# Side-chain swaps in a minibinder against a DUF371 protein

The target is a DUF371 domain-containing protein from unclassified Candidatus Bathyarchaeota.

Target sequence: MGCEDVLWVYGHPNIRATHHSTIEFTKDPFCTLRGNCILGVKASKSVADLNEELKAEIRKGRKVWVRISCGGFTDELYGFGSRKLELKDPRSMVIRKSGFIDSRTLLINANKSAKDIDRKLVQKMMDPRSRALVEIYV

Starting binder sequence: NKEEILQMIEYLSEPEEFESEEDGFYYISDMFEYQFYKLGLDELMDEFDELIDEMEEAGQKSVKALKAKIIEMLKKYLEQ

A model of the two together, with the target as the first chain:
């Protein structure tokens, strides 16, 4: 209860969201075409900035939901935490379909990657004026 | 980077168990994408992206096949 957090992210003309295994939200104000996992830039929070109650649940290995909303379009996915997650990266957060963990990893064993996100939502995120709400909850 | 490449080949040559072929495929994919990025190996990164796309399009999410393809890429790189 109350184990949730939210962040804002913005669109960018180079967002394609075609990566086969990950989704990334980043505080960076830019995205190159090589960054095909990125779904939002200028994020208001990195994985480090998430509230401590939520981080504690993530470190317990809980199932975690993520809902992304922009311009009347919404998509939802889930993944799992892990006791191995650092949750300290100051710049971004990455959701992974695999069990691979690096410093940016928020969730593993997710049911969706960037290529699985609703294409209408991705199209909205190609506009730098678009703002999406990302809700993360247990 | 020659020593790091040889270490990658050695890693790929060892048996490893995954919960499923698909889990292993994505795990190895994520791991090697990170290694190539970290080491600044842009040519290998580009070739790897194409390899993964081709394998997924063909429905070939096999750990054994992926490992074999990566080893081939790395050996070719070392021969230059």
């Amino acid at each position: 209860m109350g184990c949730e957090d939210v962040l804002w992210v913005y669109g960018h003309p180079n967002i394609r969201a075609t990566h086969h295994s990950t989704i990334e939200f980043t505080k960076d104000p830019f995205c190159t075409l090589r960054g095909n996992c990125i779904l939002g830039v200028k994020a208001s929070k990195s994985v480090a900035d998430l509230n401590e109650e939520l981080k504690a649940e993530i470190r317990k290995g809980r199932k975690v939901w993520v809902r992304i909303s922009c311009g009347g379009f919404t998509d939802e996915l889930y993944g799992f935490g892990s006791r191995k997650l650092e949750l300290k990266d100051p710049r971004s957060m990455v959701i992974r379909k695999s069990g691979f963990i690096d410093s940016r990893t928020l969730l593993i064993n997710a049911n969706k990657s960037a290529k699985d996100i609703d294409r209408k939502l991705v199209q909205k995120m190609m506009d730098p004026r678009s703002r999406a709400l990302v809700e993360i909850y247990v | 980077n020659k020593e790091e490449i040889l270490q990658m080949i050695e890693y790929l040559s060892e048996p490893e168990e995954f919960e499923s072929e698909e889990d292993g495929f994505y795990y190895i994919s994520d791991m090697f994408e990170y290694q190539f990025y970290k080491l600044g190996l842009d040519e290998l990164m580009d070739e790897f992206d194409e390899l993964i796309d081709e394998m997924e399009e063909a429905g070939q999410k096999s750990v054994k096949a992926l490992k074999a393809k990566i080893i081939e890429m790395l050996k070719k790189y070392l021969e230059q």

All structures and binding effects described here are computed, and none has been measured.

## Variant 1

With Tyr26→Asp/Glu33→Lys in the binder, predicted association with the target deteriorates sharply. In the starting design, which remains the incumbent, both residues sit on helix 2: Tyr26 rests against target His20, Ser21 and Ser98, and Glu33 hydrogen-bonds to target His19. The variant cannot be placed reliably on the target. Losing the ring, reversing the charge or both could be responsible.

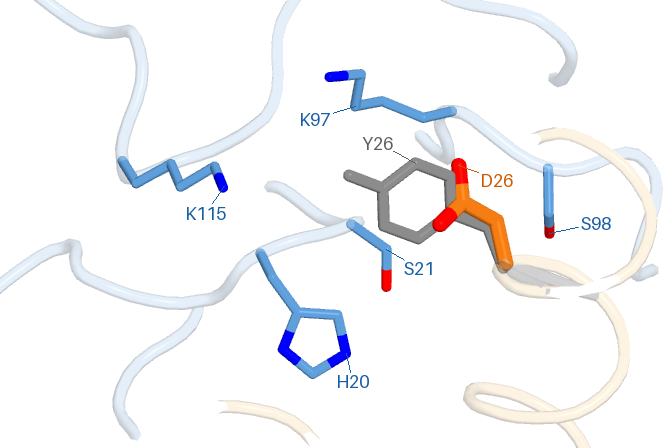
Tyr26→Asp overlaid on the earlier pose near target His20, Ser21 and Ser98, with the old side chain gray, the new one orange and target residues blue. The close-ups each come from a single predicted structure, whose polar contacts are dashed; a bond that most other predictions lack is treated as absent in the text.

## Variant 2

Against the incumbent, Asp23→Leu/Tyr26→Asp/Met31→Leu is predicted to bind far worse, again without a dependable pose. On binder helix 2, Asp23 only grazes target Ser98, Gly99 and Asn109, while Met31 lies against target Phe100. The recurrence of Asp26 suggests that a short carboxylate is a poor substitute for the broad tyrosine ring, though it has company both times.

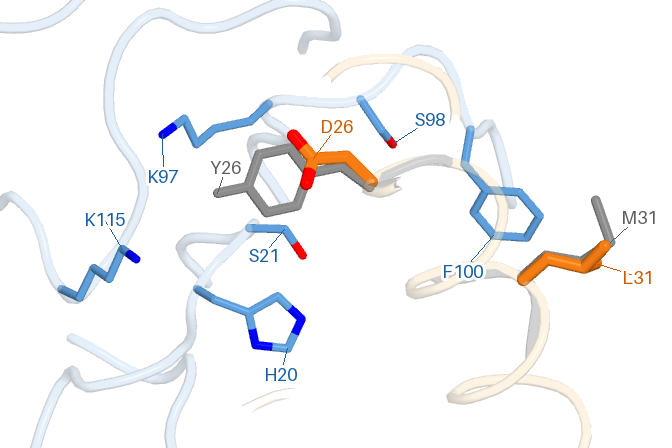
Tyr26→Asp and Met31→Leu overlaid on the earlier pose near target His20, Ser21, Ser98 and Phe100.

## Variant 3

The Tyr26→Ala/Tyr27→Ala/Tyr34→Lys variant is dropped, with much weaker predicted binding and no trustworthy placement. Besides removing the binder's Tyr26 ring, it takes away Tyr27, which covers target Gly99 and Phe100, and Tyr34, which also meets Phe100. Helix 2 probably needs some of this aromatic surface to settle against the target's loops.

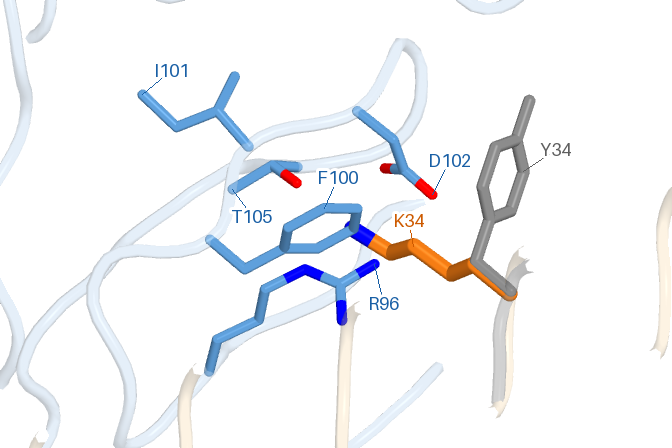
Tyr34→Lys overlaid on the earlier pose near target Arg96, Phe100 and Asp102.

## Variant 4

Following Met31→Ala/Glu56→Asp, the target is expected to be bound better, and this variant becomes the incumbent. Binder Ala31 still reaches target Phe100, so that contact needs no long side chain. On helix 3, Asp56 keeps the salt bridge to target Lys115 but gives up the packing Glu56 had with target His20. No new contact explains the gain; the smaller residue may simply fit better beside Phe100.

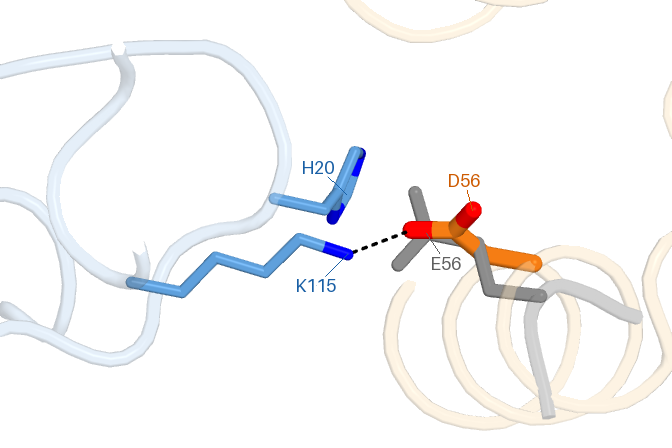
Glu56→Asp beside target His20 and Lys115.

## Variant 5

The model suggests that Asp23→Lys/Ile52→Val/Asp56→Ile raises affinity, and these swaps are carried forward. Binder Ile56 trades the salt bridge with target Lys115 for packing on target His20, which Val52 also continues to touch. Lys23 only brushes target Asn109.

Other helix 3 residues now engage: Met45 lies against target Arg34, while Asp49 and Asp53 hydrogen-bond to target Asn36 and His20, respectively. Compact nonpolar side chains by the histidine ring may let this helix seat better, though no single swap can be credited.

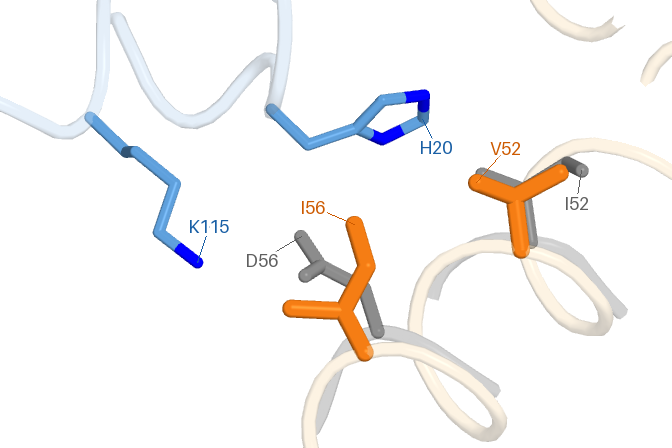
Asp56→Ile and Ile52→Val near target His20 and Lys115.

## Variant 6

Benchmarked against the incumbent, Glu33→Pro/Tyr34→Glu ranks far lower for predicted binding. Binder Glu33 had bonded to target His19, and Tyr34 had leaned on target Phe100 and Asp102; neither replacement holds a lasting contact. The hydrogen bond from binder Ser29 to target His20 goes too. Proline lacks a backbone NH and may distort helix 2.

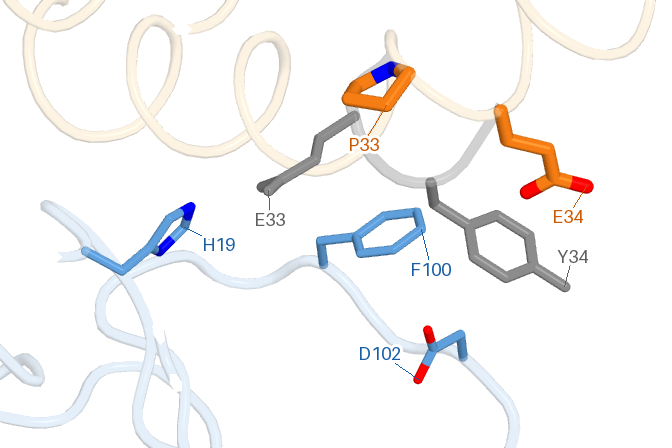
Tyr34→Glu and Glu33→Pro near target His19, Phe100 and Asp102.

## Variant 7

With Tyr34→Phe/Asp42→Asn, modelled association seems to hold, and the incumbent stays. Binder Phe34 meets target Phe100 and Asp102 as the tyrosine did, and Asn42 on helix 3 lies against target Arg34 as the aspartate did. Neither the hydroxyl at 34 nor the charge at 42 appears essential.

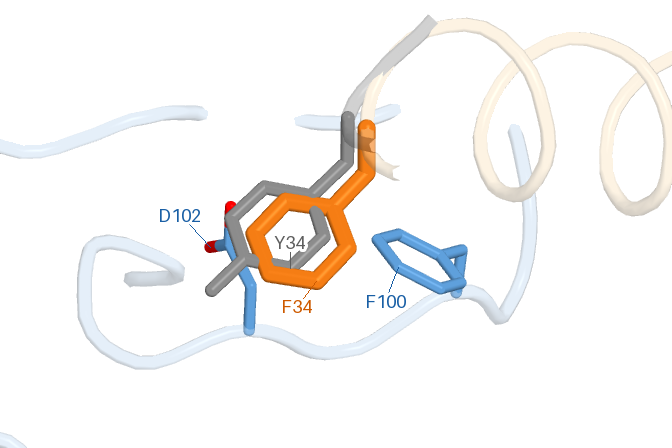
Tyr34→Phe beside target Phe100 and Asp102.

## Variant 8

Relative to the incumbent, Ala31→Met/Val52→Ile/Ile56→Glu comes out worse in the prediction. These reversions preserve packing on target Phe100 and His20 and restore the salt bridge to target Lys115. However, binder Met45, Asp49 and Asp53 lose the contacts gained in variant 5. The seating of helix 3 seems to matter more than that ion pair, and Lys23, still present, does not sustain it alone.

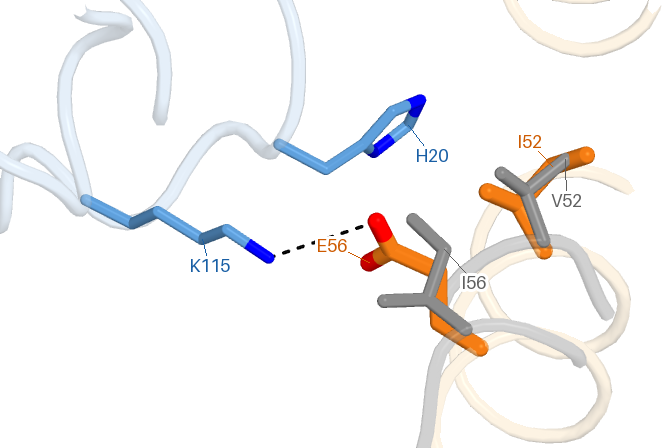
Ile56→Glu and Val52→Ile near target His20 and Lys115.

## Variant 9

The Asp30→Glu/Glu33→Gly variant is set aside, as its computed binding is far weaker. On helix 2, Asp30 hydrogen-bonds to target Ser21 and Ser98, forms a salt bridge with target Arg96 and touches target Phe100. Glu30 keeps the polar links but shifts its packing to target Ser21, Thr22 and Arg96. Gly33 lets go of target His19.

Binder Tyr34 moves from target Phe100 to Arg104, and Asp42 gains a salt bridge with target Arg34, but Ser29 and Asp49 lose their hydrogen bonds. The longer acid may displace the helix, and glycine may loosen it.

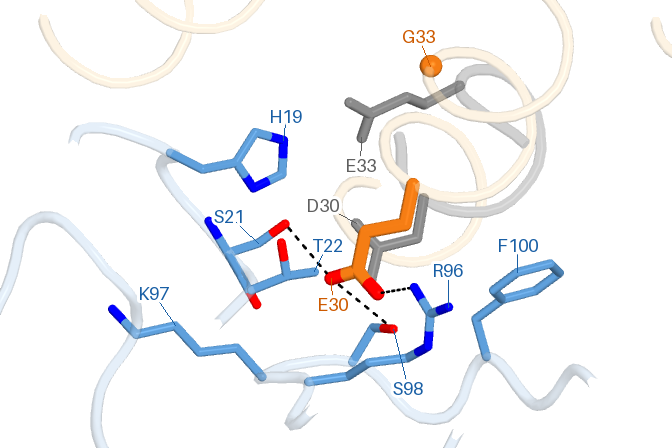
Asp30→Glu and Glu33→Gly among target His19, Ser21, Thr22, Arg96, Ser98 and Phe100.

## Variant 10

After Tyr27→Phe/Tyr34→Asp, the target is predicted to be bound about as well as by the incumbent, which is retained. Binder Phe27 still covers target Gly99 and Phe100, so the ring seems sufficient. Asp34 touches Phe100 despite bringing its negative charge close to target Asp102. Position 34 apparently can do without an aromatic residue.

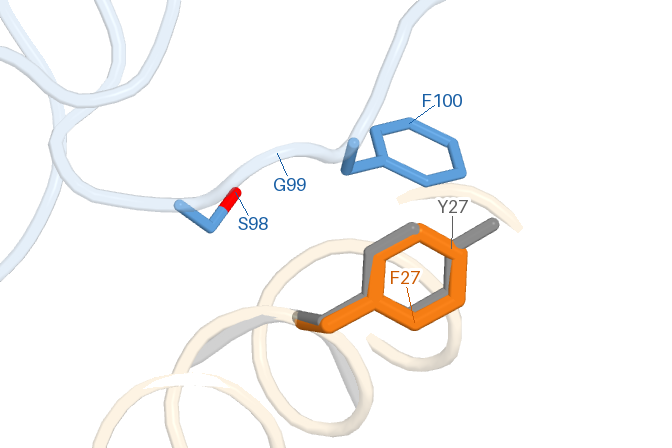
Tyr27→Phe beside target Ser98, Gly99 and Phe100.

## Variant 11

The model indicates that Tyr26→Phe/Glu33→Arg leaves affinity far lower, with no credible pose. In the incumbent, Tyr26 lies against target Ser21 and Ser98, and Glu33 bonds to target His19. As in variant 1, a positive residue replaces an acid able to accept a hydrogen bond from histidine. That seems the more disruptive swap, but the missing tyrosine hydroxyl could also matter.

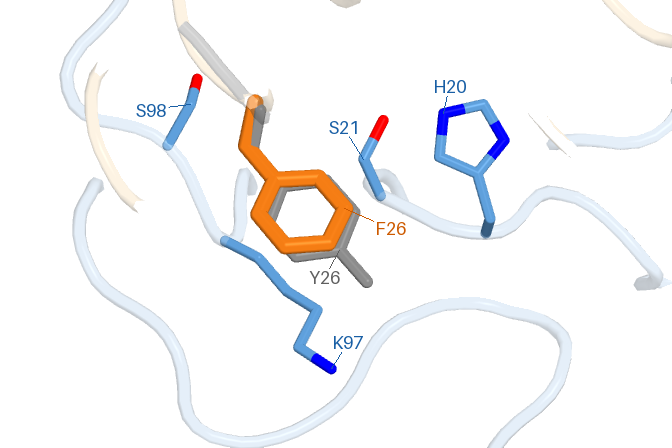
Tyr26→Phe near target His20, Ser21, Lys97 and Ser98.

## Variant 12

Compared with the incumbent, Ala31→Leu/Tyr34→Glu ranks lower for computed binding. Both new binder residues touch target Phe100, and Glu34 sits near the similarly charged target Asp102. Repulsion may contribute, but since an acid at 34 was tolerated in variant 10, extra bulk at 31 is also a reasonable suspect.

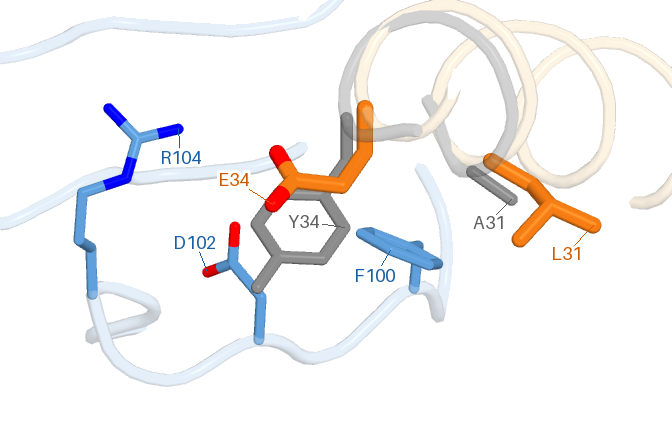
Tyr34→Glu and Ala31→Leu near target Phe100, Asp102 and Arg104.

## Variant 13

With Gln7→Lys/Phe48→Leu, predicted association improves, making this the new incumbent. Neither binder position, 7 on helix 1 or 48 on helix 3, is in sustained contact with the target before or after. The contacts leave the gain unexplained, though an effect on the binder's own fold is possible.

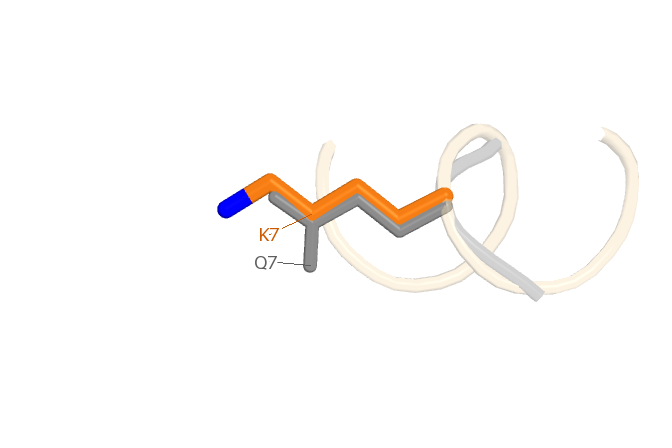
Gln7→Lys, with no target residue near enough to be drawn.

## Variant 14

Set against the incumbent, Ser29→Leu/Ala31→Ile is far worse in modelled binding. Binder Leu29 cannot make the serine's hydrogen bond to target His20 and only skims target Ser21, while Ile31 stays on target Phe100. Binder Tyr26 picks up target Lys97, but Met45 and Asp49 lose target Arg34 and Asn36. Added bulk on helix 2 may keep helix 3 from seating.

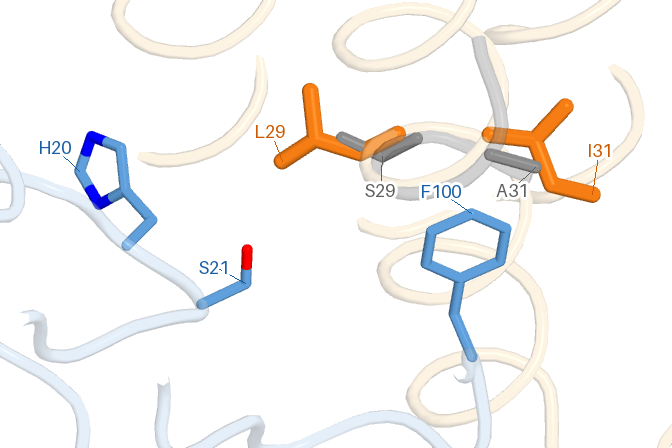
Ala31→Ile and Ser29→Leu near target His20, Ser21 and Phe100.

## Variant 15

The Lys23→Gly/Ile56→Gly variant is discarded, with weaker predicted binding. In the current incumbent, Lys23 hydrogen-bonds to target Asn109 and Ile56 rests on target His20. Gly23 merely grazes target Ser98, and Gly56 keeps no stable contact. Either loss could matter, as could glycine's tendency to destabilize helices.

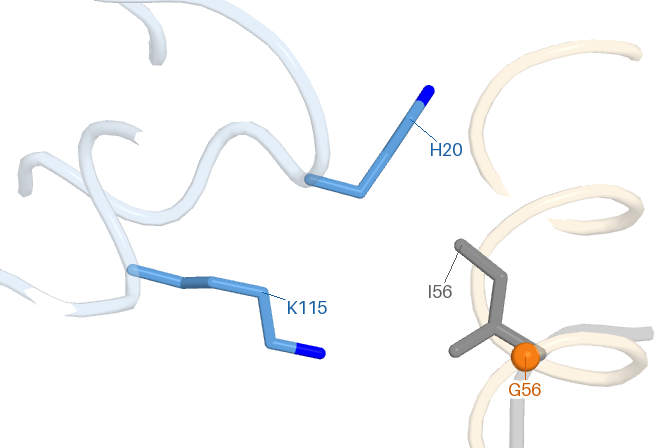
Ile56→Gly near target His20 and Lys115.

## Variant 16

Following Tyr37→Ser/Asp42→Trp, the target should be bound better according to the model, and the variant takes over as incumbent. On binder helix 2, Ser37 gives up the tyrosine's marginal contact with target Arg91. On helix 3, Trp42 lies against target Arg34 as the aspartate did. An indole offers arginine a broad face for packing and cation–π attraction, a plausible benefit that cannot be separated from the swap at 37.

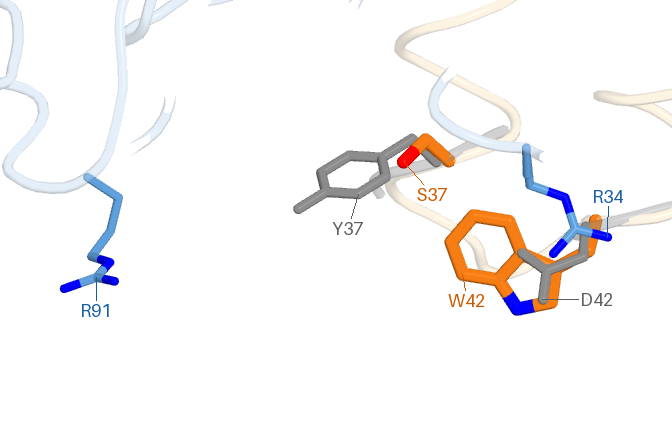
Asp42→Trp and Tyr37→Ser near target Arg34 and Arg91.

## Variant 17

The model puts affinity much lower after Ser29→Lys/Asp30→Glu. Binder Lys29 bonds to target His19 and Ser21 instead of His20, while Glu30 retains the links to target Ser21, Ser98 and Arg96. The binder shifts, and its Tyr26, Met45 and Asp49 lose target Ser98, Arg34 and Asn36, respectively. Longer side chains apparently find polar partners here at the expense of the wider fit.

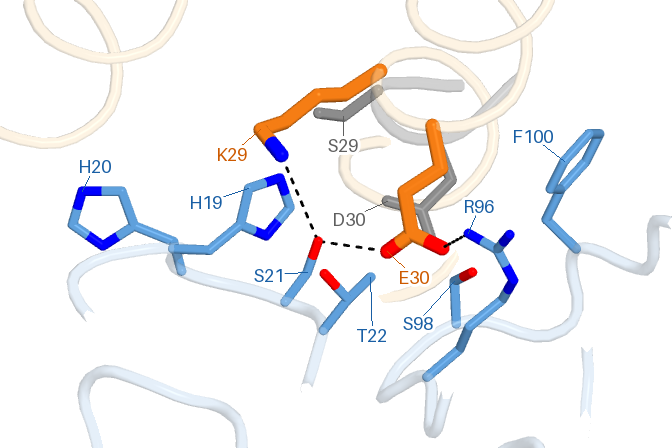
Asp30→Glu and Ser29→Lys among target His19, His20, Ser21, Arg96 and Ser98.

## Variant 18

Measured against the incumbent within the model, Tyr27→Arg/Tyr34→Arg ranks far lower for binding and yields no reliable pose. Both binder rings flanking target Phe100 become flexible cations, which may be unwelcome in the vicinity of target Arg96 and Arg104. Since position 34 has lost its ring before without a net penalty, position 27 is the likelier cause, although a positive charge at 34 may add to it.

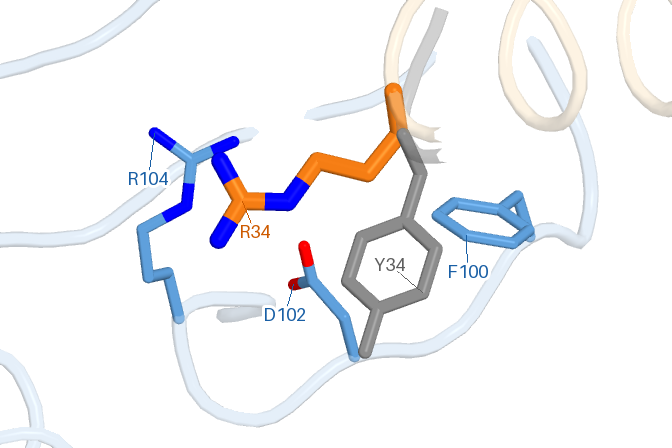
Tyr34→Arg near target Phe100, Asp102 and Arg104.

## Variant 19

With Asp30→Gln/Asp49→Lys, predicted association deteriorates greatly. Binder Gln30 hydrogen-bonds to target Ser21 and Arg96 and still touches Phe100, but loses the salt bridge and the bond to target Ser98. Binder Lys49 bonds to target Asn36 and the backbone of target Arg34, while Ser29 loses target His20. That last bond disappears whenever position 30 is lengthened, suggesting that aspartate supplies the right reach as well as charge.

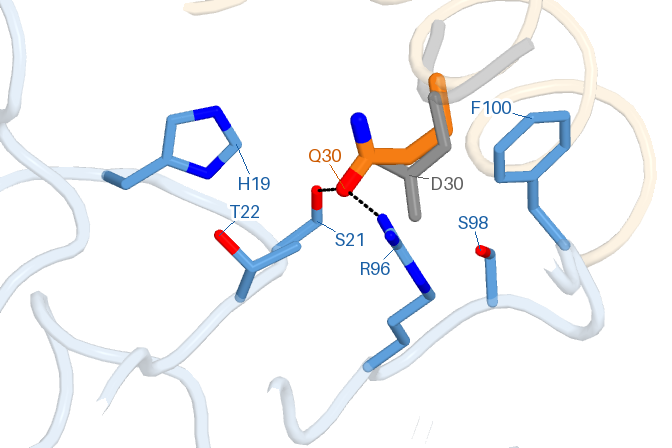
Asp30→Gln among target Ser21, Arg96, Ser98 and Phe100.

## What the target wants

The best design is variant 16, with a confidently modelled interface and far better predicted binding than the start. It carries Gln7→Lys/Asp23→Lys/Met31→Ala/Tyr37→Ser/Asp42→Trp/Phe48→Leu/Ile52→Val/Glu56→Ile.

Final binder sequence: NKEEILKMIEYLSEPEEFESEEKGFYYISDAFEYQFSKLGLWELMDELDELVDEMIEAGQKSVKALKAKIIEMLKKYLEQ

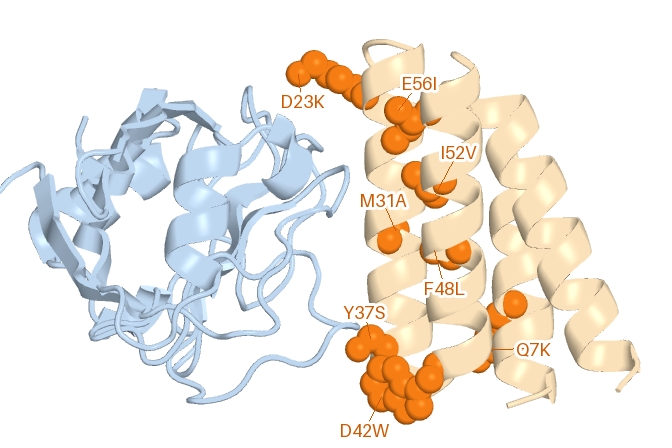
The final complex, with the target pale blue, the binder pale orange and side chains that differ from the start as orange spheres.

The predictions favor a closely fitted polar center on binder helix 2: Asp30 for target Ser21, Ser98 and Arg96, Ser29 for target His20, and Glu33 for target His19. Around it, they favor Tyr26 against target Ser21 and Ser98, an aromatic ring at 27 over target Gly99 and Phe100, and a small residue at 31. Binder Lys23 adds a bond to target Asn109, while position 34 is more tolerant, accepting Phe or Asp.

On binder helix 3, the predictions favor nonpolar Val52 and Ile56 against target His20 over a salt bridge to target Lys115. The best design also surrounds target Arg34 with Trp42, Met45 and the salt-bridging Asp46, and uses Asp49 and Asp53 to hydrogen-bond to target Asn36 and His20.

The computed results argue against longer side chains at binder positions 29 to 31, loss of the rings at 26 and 27, positive charge at 33, and glycine or proline at helical contact positions. Every variant combines swaps, so these preferences are inferred from recurring patterns and remain untested one residue at a time.